Mutating a minibinder against a bacterial N-acetyltransferase domain

Target, an N-acetyltransferase domain-containing protein from Pseudomonadota: MASVEIREETPLQDDVRALIAELNAFLEPLCPPEFRFCMTAEEMAEPNTTVFVARRNGVAIGCGALLRHDAELAEVKRMYVRATEQGRGVGGAILERIVARAEEEGIAILKLETGDQQPAACKIYERAGFRLCPAFADYPESPYSVFYEKPLARSVAA

Starting binder, 91 residues: LKKLEDGYSPVIAKFTLSDGTRVVAWIYKVGDIVLVAAAPKKRRKWTEKEKKEVKERVKEILKEQGFEFDGTEKEKRGQLWFRFRRRRHHR

The site was a largely acidic surface made mostly of loops. It took in the target's Glu43 to Thr50 stretch, with Pro47 at its middle, and the neighbouring Arg68 to Glu72 segment. Around these lay Glu8 to Thr10, the helical Arg101 and Glu105, and Ala137 and Asp138. The binder met this surface with several strands and their adjoining loops.

All structures and binding effects described here were predicted by computer, and none was measured at the bench. Each design was made from the best one so far, called the reference, and compared with it.

Design 1. Trp26, on the binder's second strand, was mutated to Gln. Its indole had rested against the target's Asn48, Arg68 and Asp70. The predicted effect was strongly negative, and the starting design remained the reference. The variant could not be placed on the target with confidence. The broad ring probably bridged the two central segments of the site in a way that a slim, flexible amide could not.

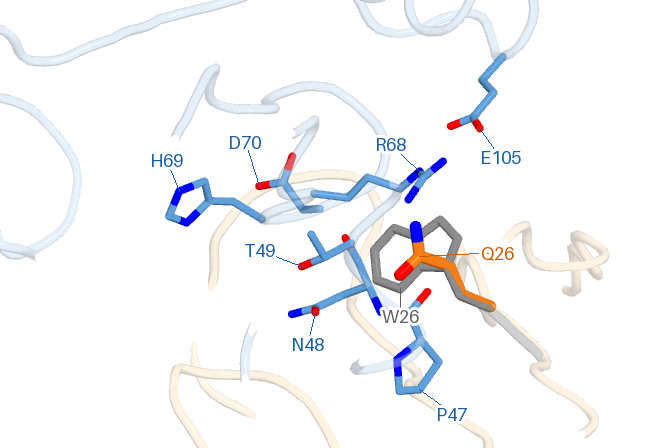
Trp26 to Gln, overlaid on the starting pose near the target's Asn48, Arg68 and Asp70, with the old side chain gray, the new one orange and target residues blue. Each close-up shows one of several predicted models, with close polar atoms joined by dashes; only those that persist from model to model count as bonds in the text.

Design 2. Ala37 to Leu was combined with Lys41 to Arg. Ala37, on the third strand, had touched the target's Pro47, while Lys41, in a loop, had lain against the target's Ala71 and Glu72 and made a main-chain hydrogen bond with Ala71. The pair ranked far lower and was dropped. No reliable binding mode emerged. Leucine may have crowded Pro47, but the two mutations could not be judged separately.

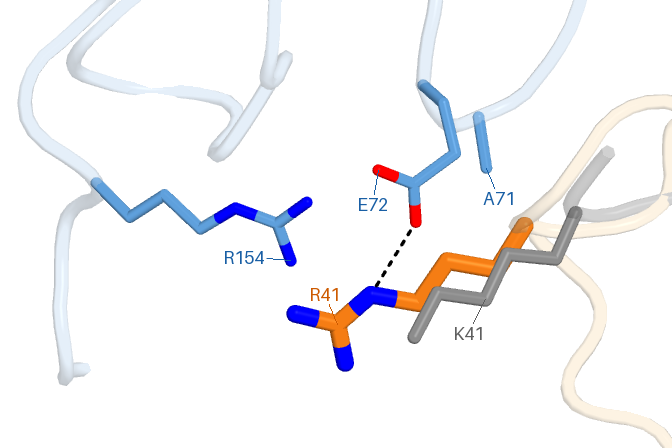
Lys41 to Arg beside the target's Ala71, Glu72 and Arg154.

Design 3. The binder's Lys41, the partner of the target's Ala71 and Glu72, was mutated to His. Predicted binding was greatly improved, and this design became the reference. Histidine kept the main-chain bond and both contacts, and added a hydrogen bond to Glu72. Elsewhere the binder's Arg43 settled against the target's Asp70, and its Lys74 formed a salt bridge with the target's Glu46. The compact imidazole probably presented a better-placed donor than the mobile lysine, and may have helped seat the whole binder.

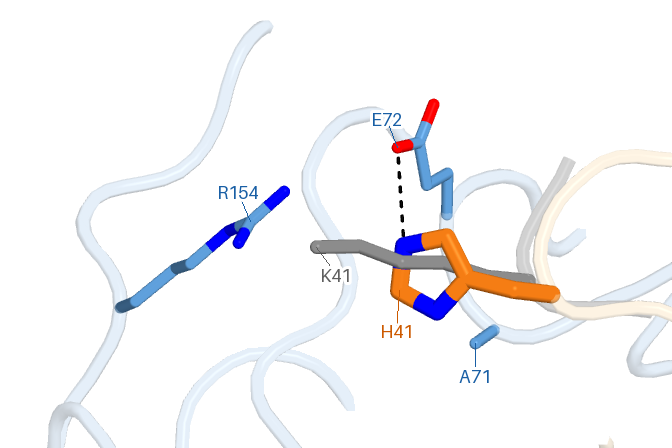
Lys41 to His with the target's Ala71, Glu72 and Arg154.

Design 4. Tyr28 to Arg altered a second-strand residue that had leaned on the target's Glu46 and Pro47. The mutation was predicted to be helpful and joined His41 in the reference. Arginine stayed against Pro47 and hydrogen-bonded to the target backbone at Ala45, Glu46 and Thr49. A long, flexible polar side chain seemed to follow this loop better than a rigid ring, though the comparison did not show how much the new bonds themselves contributed.

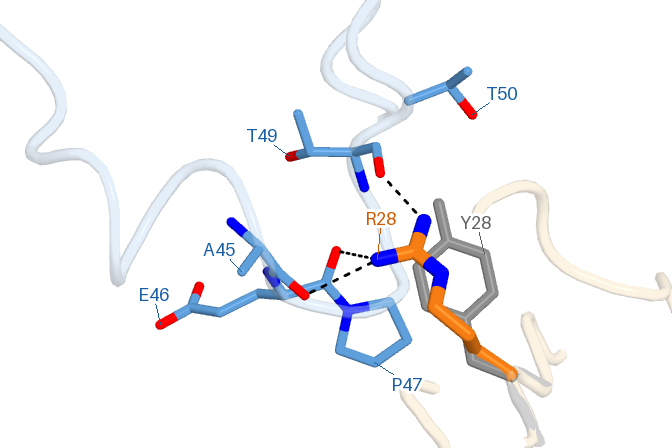
Tyr28 to Arg along the target's Ala45, Glu46, Pro47 and Thr49.

Design 5. Leu35 to Phe and Trp81 to Tyr changed residues on the third and sixth strands, both of which had touched the target's Pro47. Predicted binding was essentially unchanged, so the reference stood. Phe35 still met Pro47, whereas Tyr81 shifted to Glu46 and hydrogen-bonded to it and to Asn48. The binder's Gln79 lost its close fit against Asn48. Gains and losses may simply have balanced.

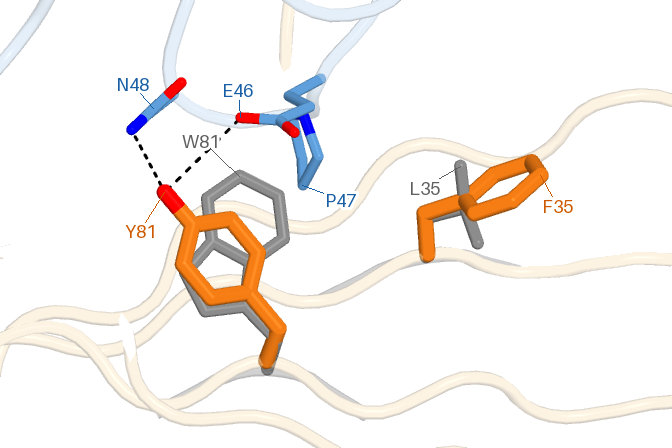
Trp81 to Tyr and Leu35 to Phe around the target's Glu46, Pro47 and Asn48.

Design 6. Val24, on the second strand and in contact with the target's Ala71, was mutated to Ala. This was predicted to impair binding and was not kept. Alanine only grazed Ala71. Valine's branched side chain had probably filled the gap to this small nonpolar partner, and it also suits a strand better than alanine does.

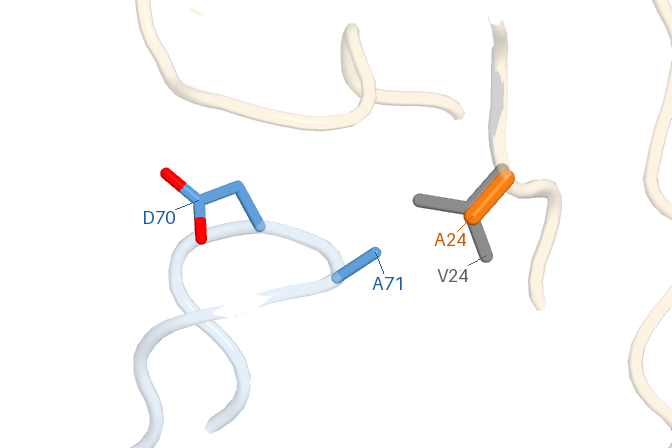
Val24 to Ala opposite the target's Asp70 and Ala71.

Design 7. Ser9 to Lys came with Ile12 to Leu. Ser9, in a loop, had hydrogen-bonded to the target's Glu8 and Arg101, and Ile12, on the first strand, had lain against the target's Glu105. Together they were predicted to be very harmful, and the reference was retained. Lys9 lost those bonds and brought its positive charge up against Arg101. Leu12 made no lasting contact, and the binder's Pro10 came away from the target's Arg68. Charge repulsion was a plausible cause, although the leucine may have contributed.

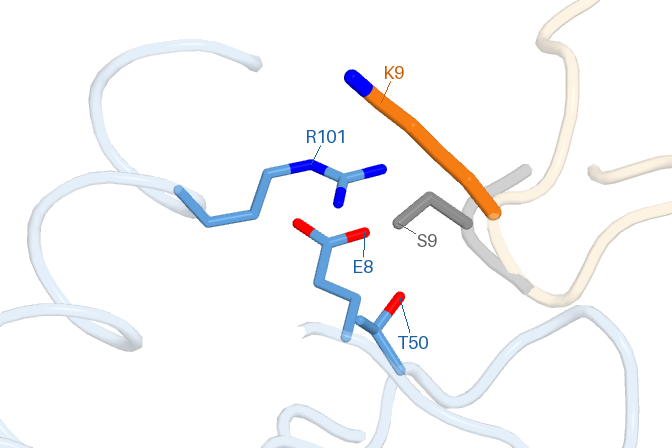
Ser9 to Lys among the target's Glu8, Thr50 and Arg101.

Design 8. Lys74 to Gln and Lys76 to Tyr replaced neighbouring lysines on the fifth strand. Both had formed salt bridges with the target's Glu46, and Lys76 had also paired with Glu43. The design ranked lower and was set aside. Neither new residue held on to the target, though the binder's Arg28 gained contact with the target's Ala45. The cost could have come from removing positive charge beside an acidic patch, from a poorly suited tyrosine, or from both.

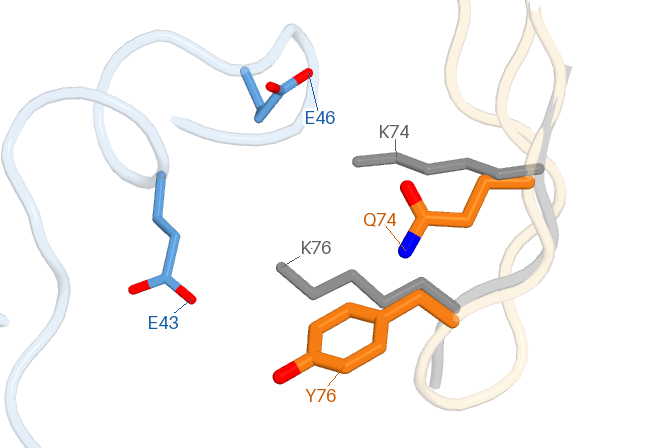
Lys76 to Tyr and Lys74 to Gln facing the target's Glu43 and Glu46.

Design 9. Val36 to Tyr was paired with Gln79 to Glu. Val36, on the third strand, had only brushed the target's Pro47. Gln79, on the sixth, had fitted against the target's Asn48 and hydrogen-bonded to it and to the backbone of Arg68 and His69. Predicted binding was sharply reduced, leaving the reference in place. Tyr36 found no partner, Glu79 kept only the bond to Asn48, and the binder's Ala39 lost touch with the target's Asp70. The missing backbone bonds were the likelier explanation, but this design did not isolate them.

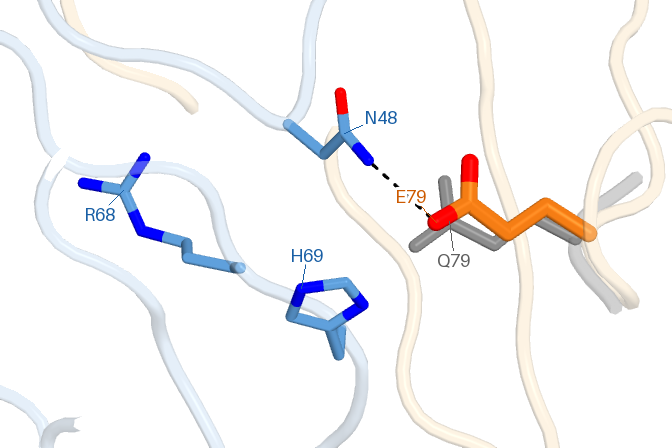
Gln79 to Glu with the target's Asn48, Arg68 and His69.

Design 10. The binder's Ala37, which in the reference made only glancing contact with the target's Pro47 and Asn48, was mutated to Phe. The predicted effect was negative, and alanine stayed. The ring did reach Glu46, Pro47 and Asn48, but the binder's Lys74 lost its salt bridge to Glu46 and its Gln79 no longer sat snugly on Asn48. The extra bulk seemed to gain contact at its neighbours' expense, which would also fit the result with leucine in design 2.

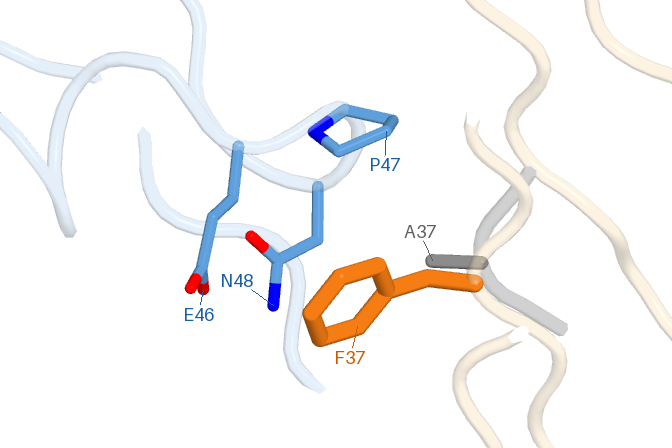
Ala37 to Phe against the target's Glu46, Pro47 and Asn48.

Design 11. Tyr8 to His changed a loop residue that had rested on the target's Glu9 and Thr10. The swap was predicted to be harmless but offered no gain, and it was not adopted. Histidine covered the same residues and touched Glu8 as well. Either polar ring apparently served at this edge of the site.

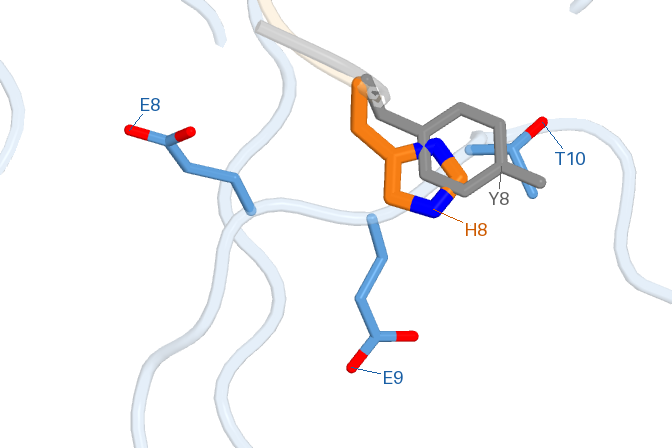
Tyr8 to His beside the target's Glu8, Glu9 and Thr10.

Design 12. Gln79 to Glu was now made alone, at the binder position linking the target's Asn48 to the backbone of Arg68 and His69. It ranked far lower and was discarded. Again only the bond to Asn48 survived. Glutamate has nearly the shape of glutamine, but its carboxylate cannot donate hydrogen bonds to backbone carbonyls, and it adds negative charge to an acidic site. That chemistry probably explained the loss here and could account for design 9 as well.

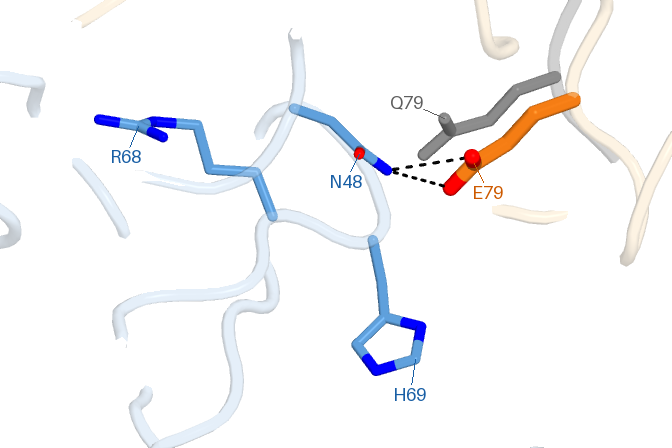
Gln79 to Glu near the target's Asn48, Arg68 and His69.

Design 13. Ser9 to Asp was combined with Lys76 to Tyr. The serine had bonded to the target's Glu8 and Arg101, and the lysine had paired with its Glu43 and Glu46. The combination was predicted to impair binding and was not carried forward. Asp9 formed salt bridges with the target's Arg68 and Arg101 and a hydrogen bond with Thr50, but it also sat close to the like charges of Glu8 and Glu105. Tyr76 made just a hydrogen bond to Glu43. Such mixed surroundings may penalize either charge at position 9, although the tyrosine, shared with design 8, could equally have been responsible.

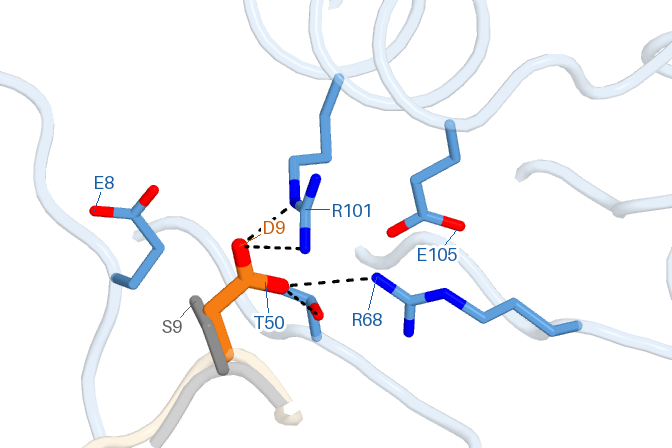
Ser9 to Asp amid the target's Glu8, Thr50, Arg68, Arg101 and Glu105.

Design 14. Leu35 to Arg and Lys76 to Leu replaced the binder's leucine on the target's Pro47 and its lysine bridging the target's Glu43 and Glu46. The design ranked about level with the reference, which was kept. Arg35 still lay against Pro47, but Leu76 made no persistent contact, and the binder's Lys74 also let go of Glu46. These salt bridges therefore appeared dispensable, at least here. The new arginine may have compensated by keeping positive charge nearby, though it formed no salt bridge itself.

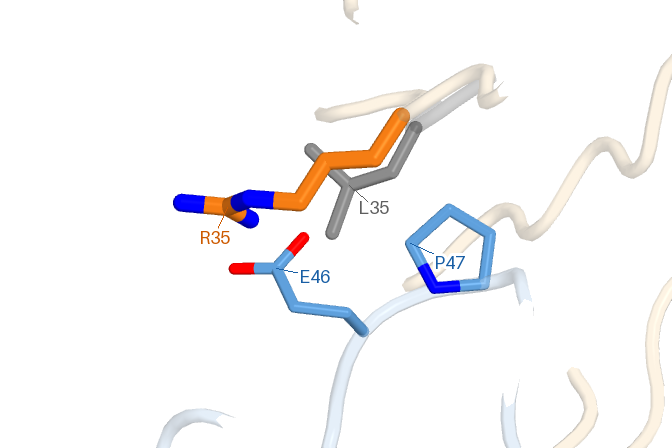
Leu35 to Arg by the target's Glu46 and Pro47.

Design 15. Pro10 to Val came with Arg28 to Thr. The loop proline had rested on the target's Arg68, and the arginine had touched the target's Pro47 while bonding to the backbone around it. The predicted effect was strongly negative, and neither mutation was kept. Val10 contacted Arg101 instead, the binder's Ser9 lost its bonds to the target's Glu8 and Arg101, and Thr28 scarcely reached Pro47. Proline may have held the loop in shape for Ser9, and threonine may have been too short, but their shares could not be separated.

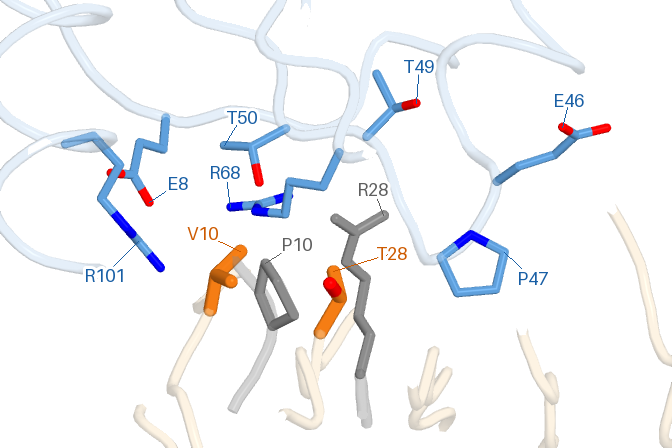
Pro10 to Val and Arg28 to Thr, with target residues including Glu8, Pro47, Arg68 and Arg101.

Design 16. The binder's Arg28, which lay on the target's Pro47 and bonded to the backbone of Ala45, Glu46 and Thr49, was mutated to Gln. Predicted binding was about unchanged, and arginine remained in the reference. Glutamine kept the Pro47 contact without the backbone bonds, and the binder's Ser9 lost its bond to the target's Glu8. Neither those bonds nor the charge at position 28 seemed essential, so a flexible side chain that reached Pro47 may have been enough.

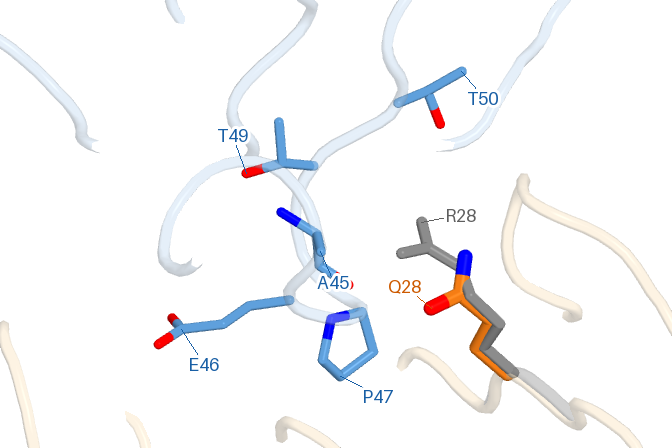
Arg28 to Gln along the target's Ala45, Glu46, Pro47 and Thr49.

Design 17. Ala13 to Val was made together with Trp81 to Phe. Ala13, on the first strand, had no regular contact with the target, and Trp81 had touched the target's Pro47. The pair was predicted to improve binding and gave the new reference. Val13 also stayed clear of the target, while Phe81 lay against Glu46 and Asn48, and the binder's Gln79 lost its close fit on Asn48. The smaller ring may have fitted better, or valine may have steadied its strand. The contacts did not settle this, particularly as tyrosine at 81 had brought no gain alongside Phe35.

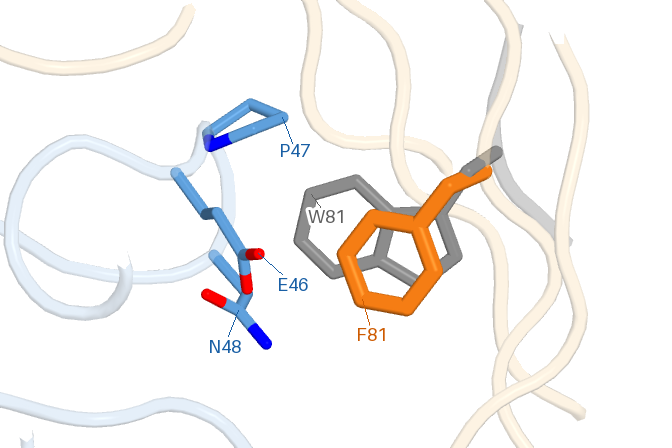
Trp81 to Phe with the target's Glu46, Pro47 and Asn48.

Design 18. Arg28 to Lys changed a binder residue that now touched the target's Pro47 and bonded to the backbone of Ala45. The mutation was predicted to be harmless, with no advantage, and was not adopted. Lysine bonded to the target backbone at Ala45, Glu46 and Thr49 and lay against Glu46 and Pro47, and the binder's Phe81 picked up contact with Pro47. As with glutamine, the exact hydrogen-bond pattern seemed to matter little.

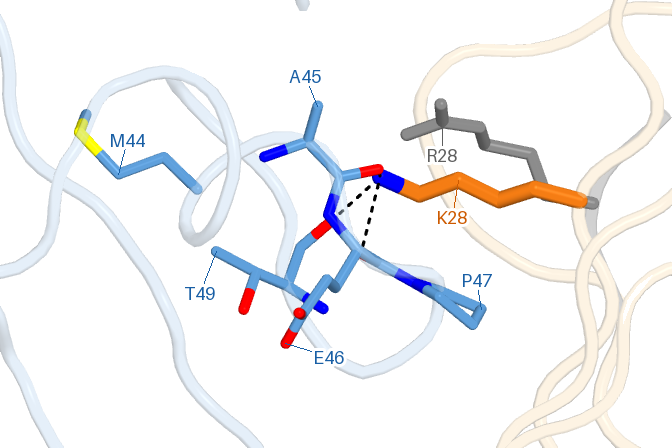
Arg28 to Lys near the target's Ala45, Glu46, Pro47 and Thr49.

The best overall was design 17, which carried Ala13 to Val, Tyr28 to Arg, Lys41 to His and Trp81 to Phe. It ranked far higher than the start, and its interface was predicted with confidence.

Final binder: LKKLEDGYSPVIVKFTLSDGTRVVAWIRKVGDIVLVAAAPHKRRKWTEKEKKEVKERVKEILKEQGFEFDGTEKEKRGQLFFRFRRRRHHR

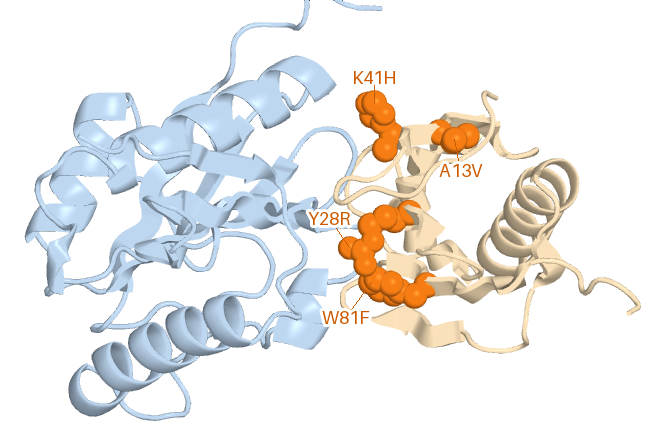
The whole final complex, with the target pale blue, the binder pale orange and the side chains that differ from the start as orange spheres.

The predictions favored a binder that tied together the target's Pro47 loop and its Arg68 to Glu72 segment. The clearest preferences in the binder were a broad ring, Trp26, across the target's Asn48, Arg68 and Asp70, a neutral amide, Gln79, bonding to Asn48 and the Arg68 and His69 backbone, and His41 against Ala71 and Glu72. Binder position 24 favored valine's bulk over alanine, and position 37 favored a small residue. Position 28 did best with a long, flexible polar side chain, whether Arg, Lys or Gln. Phe81 with Val13 was favored as a pair, while positions 8 and 35 appeared tolerant.

The main things to avoid were an acid at binder position 79, a slim amide in place of Trp26, a large ring at 37 and trimming Val24. On weaker evidence from paired mutations, the predictions also favored keeping Ser9 and Pro10 at the target's mixed-charge patch, avoiding tyrosine at 76, and retaining some positive charge near the target's Glu43 and Glu46.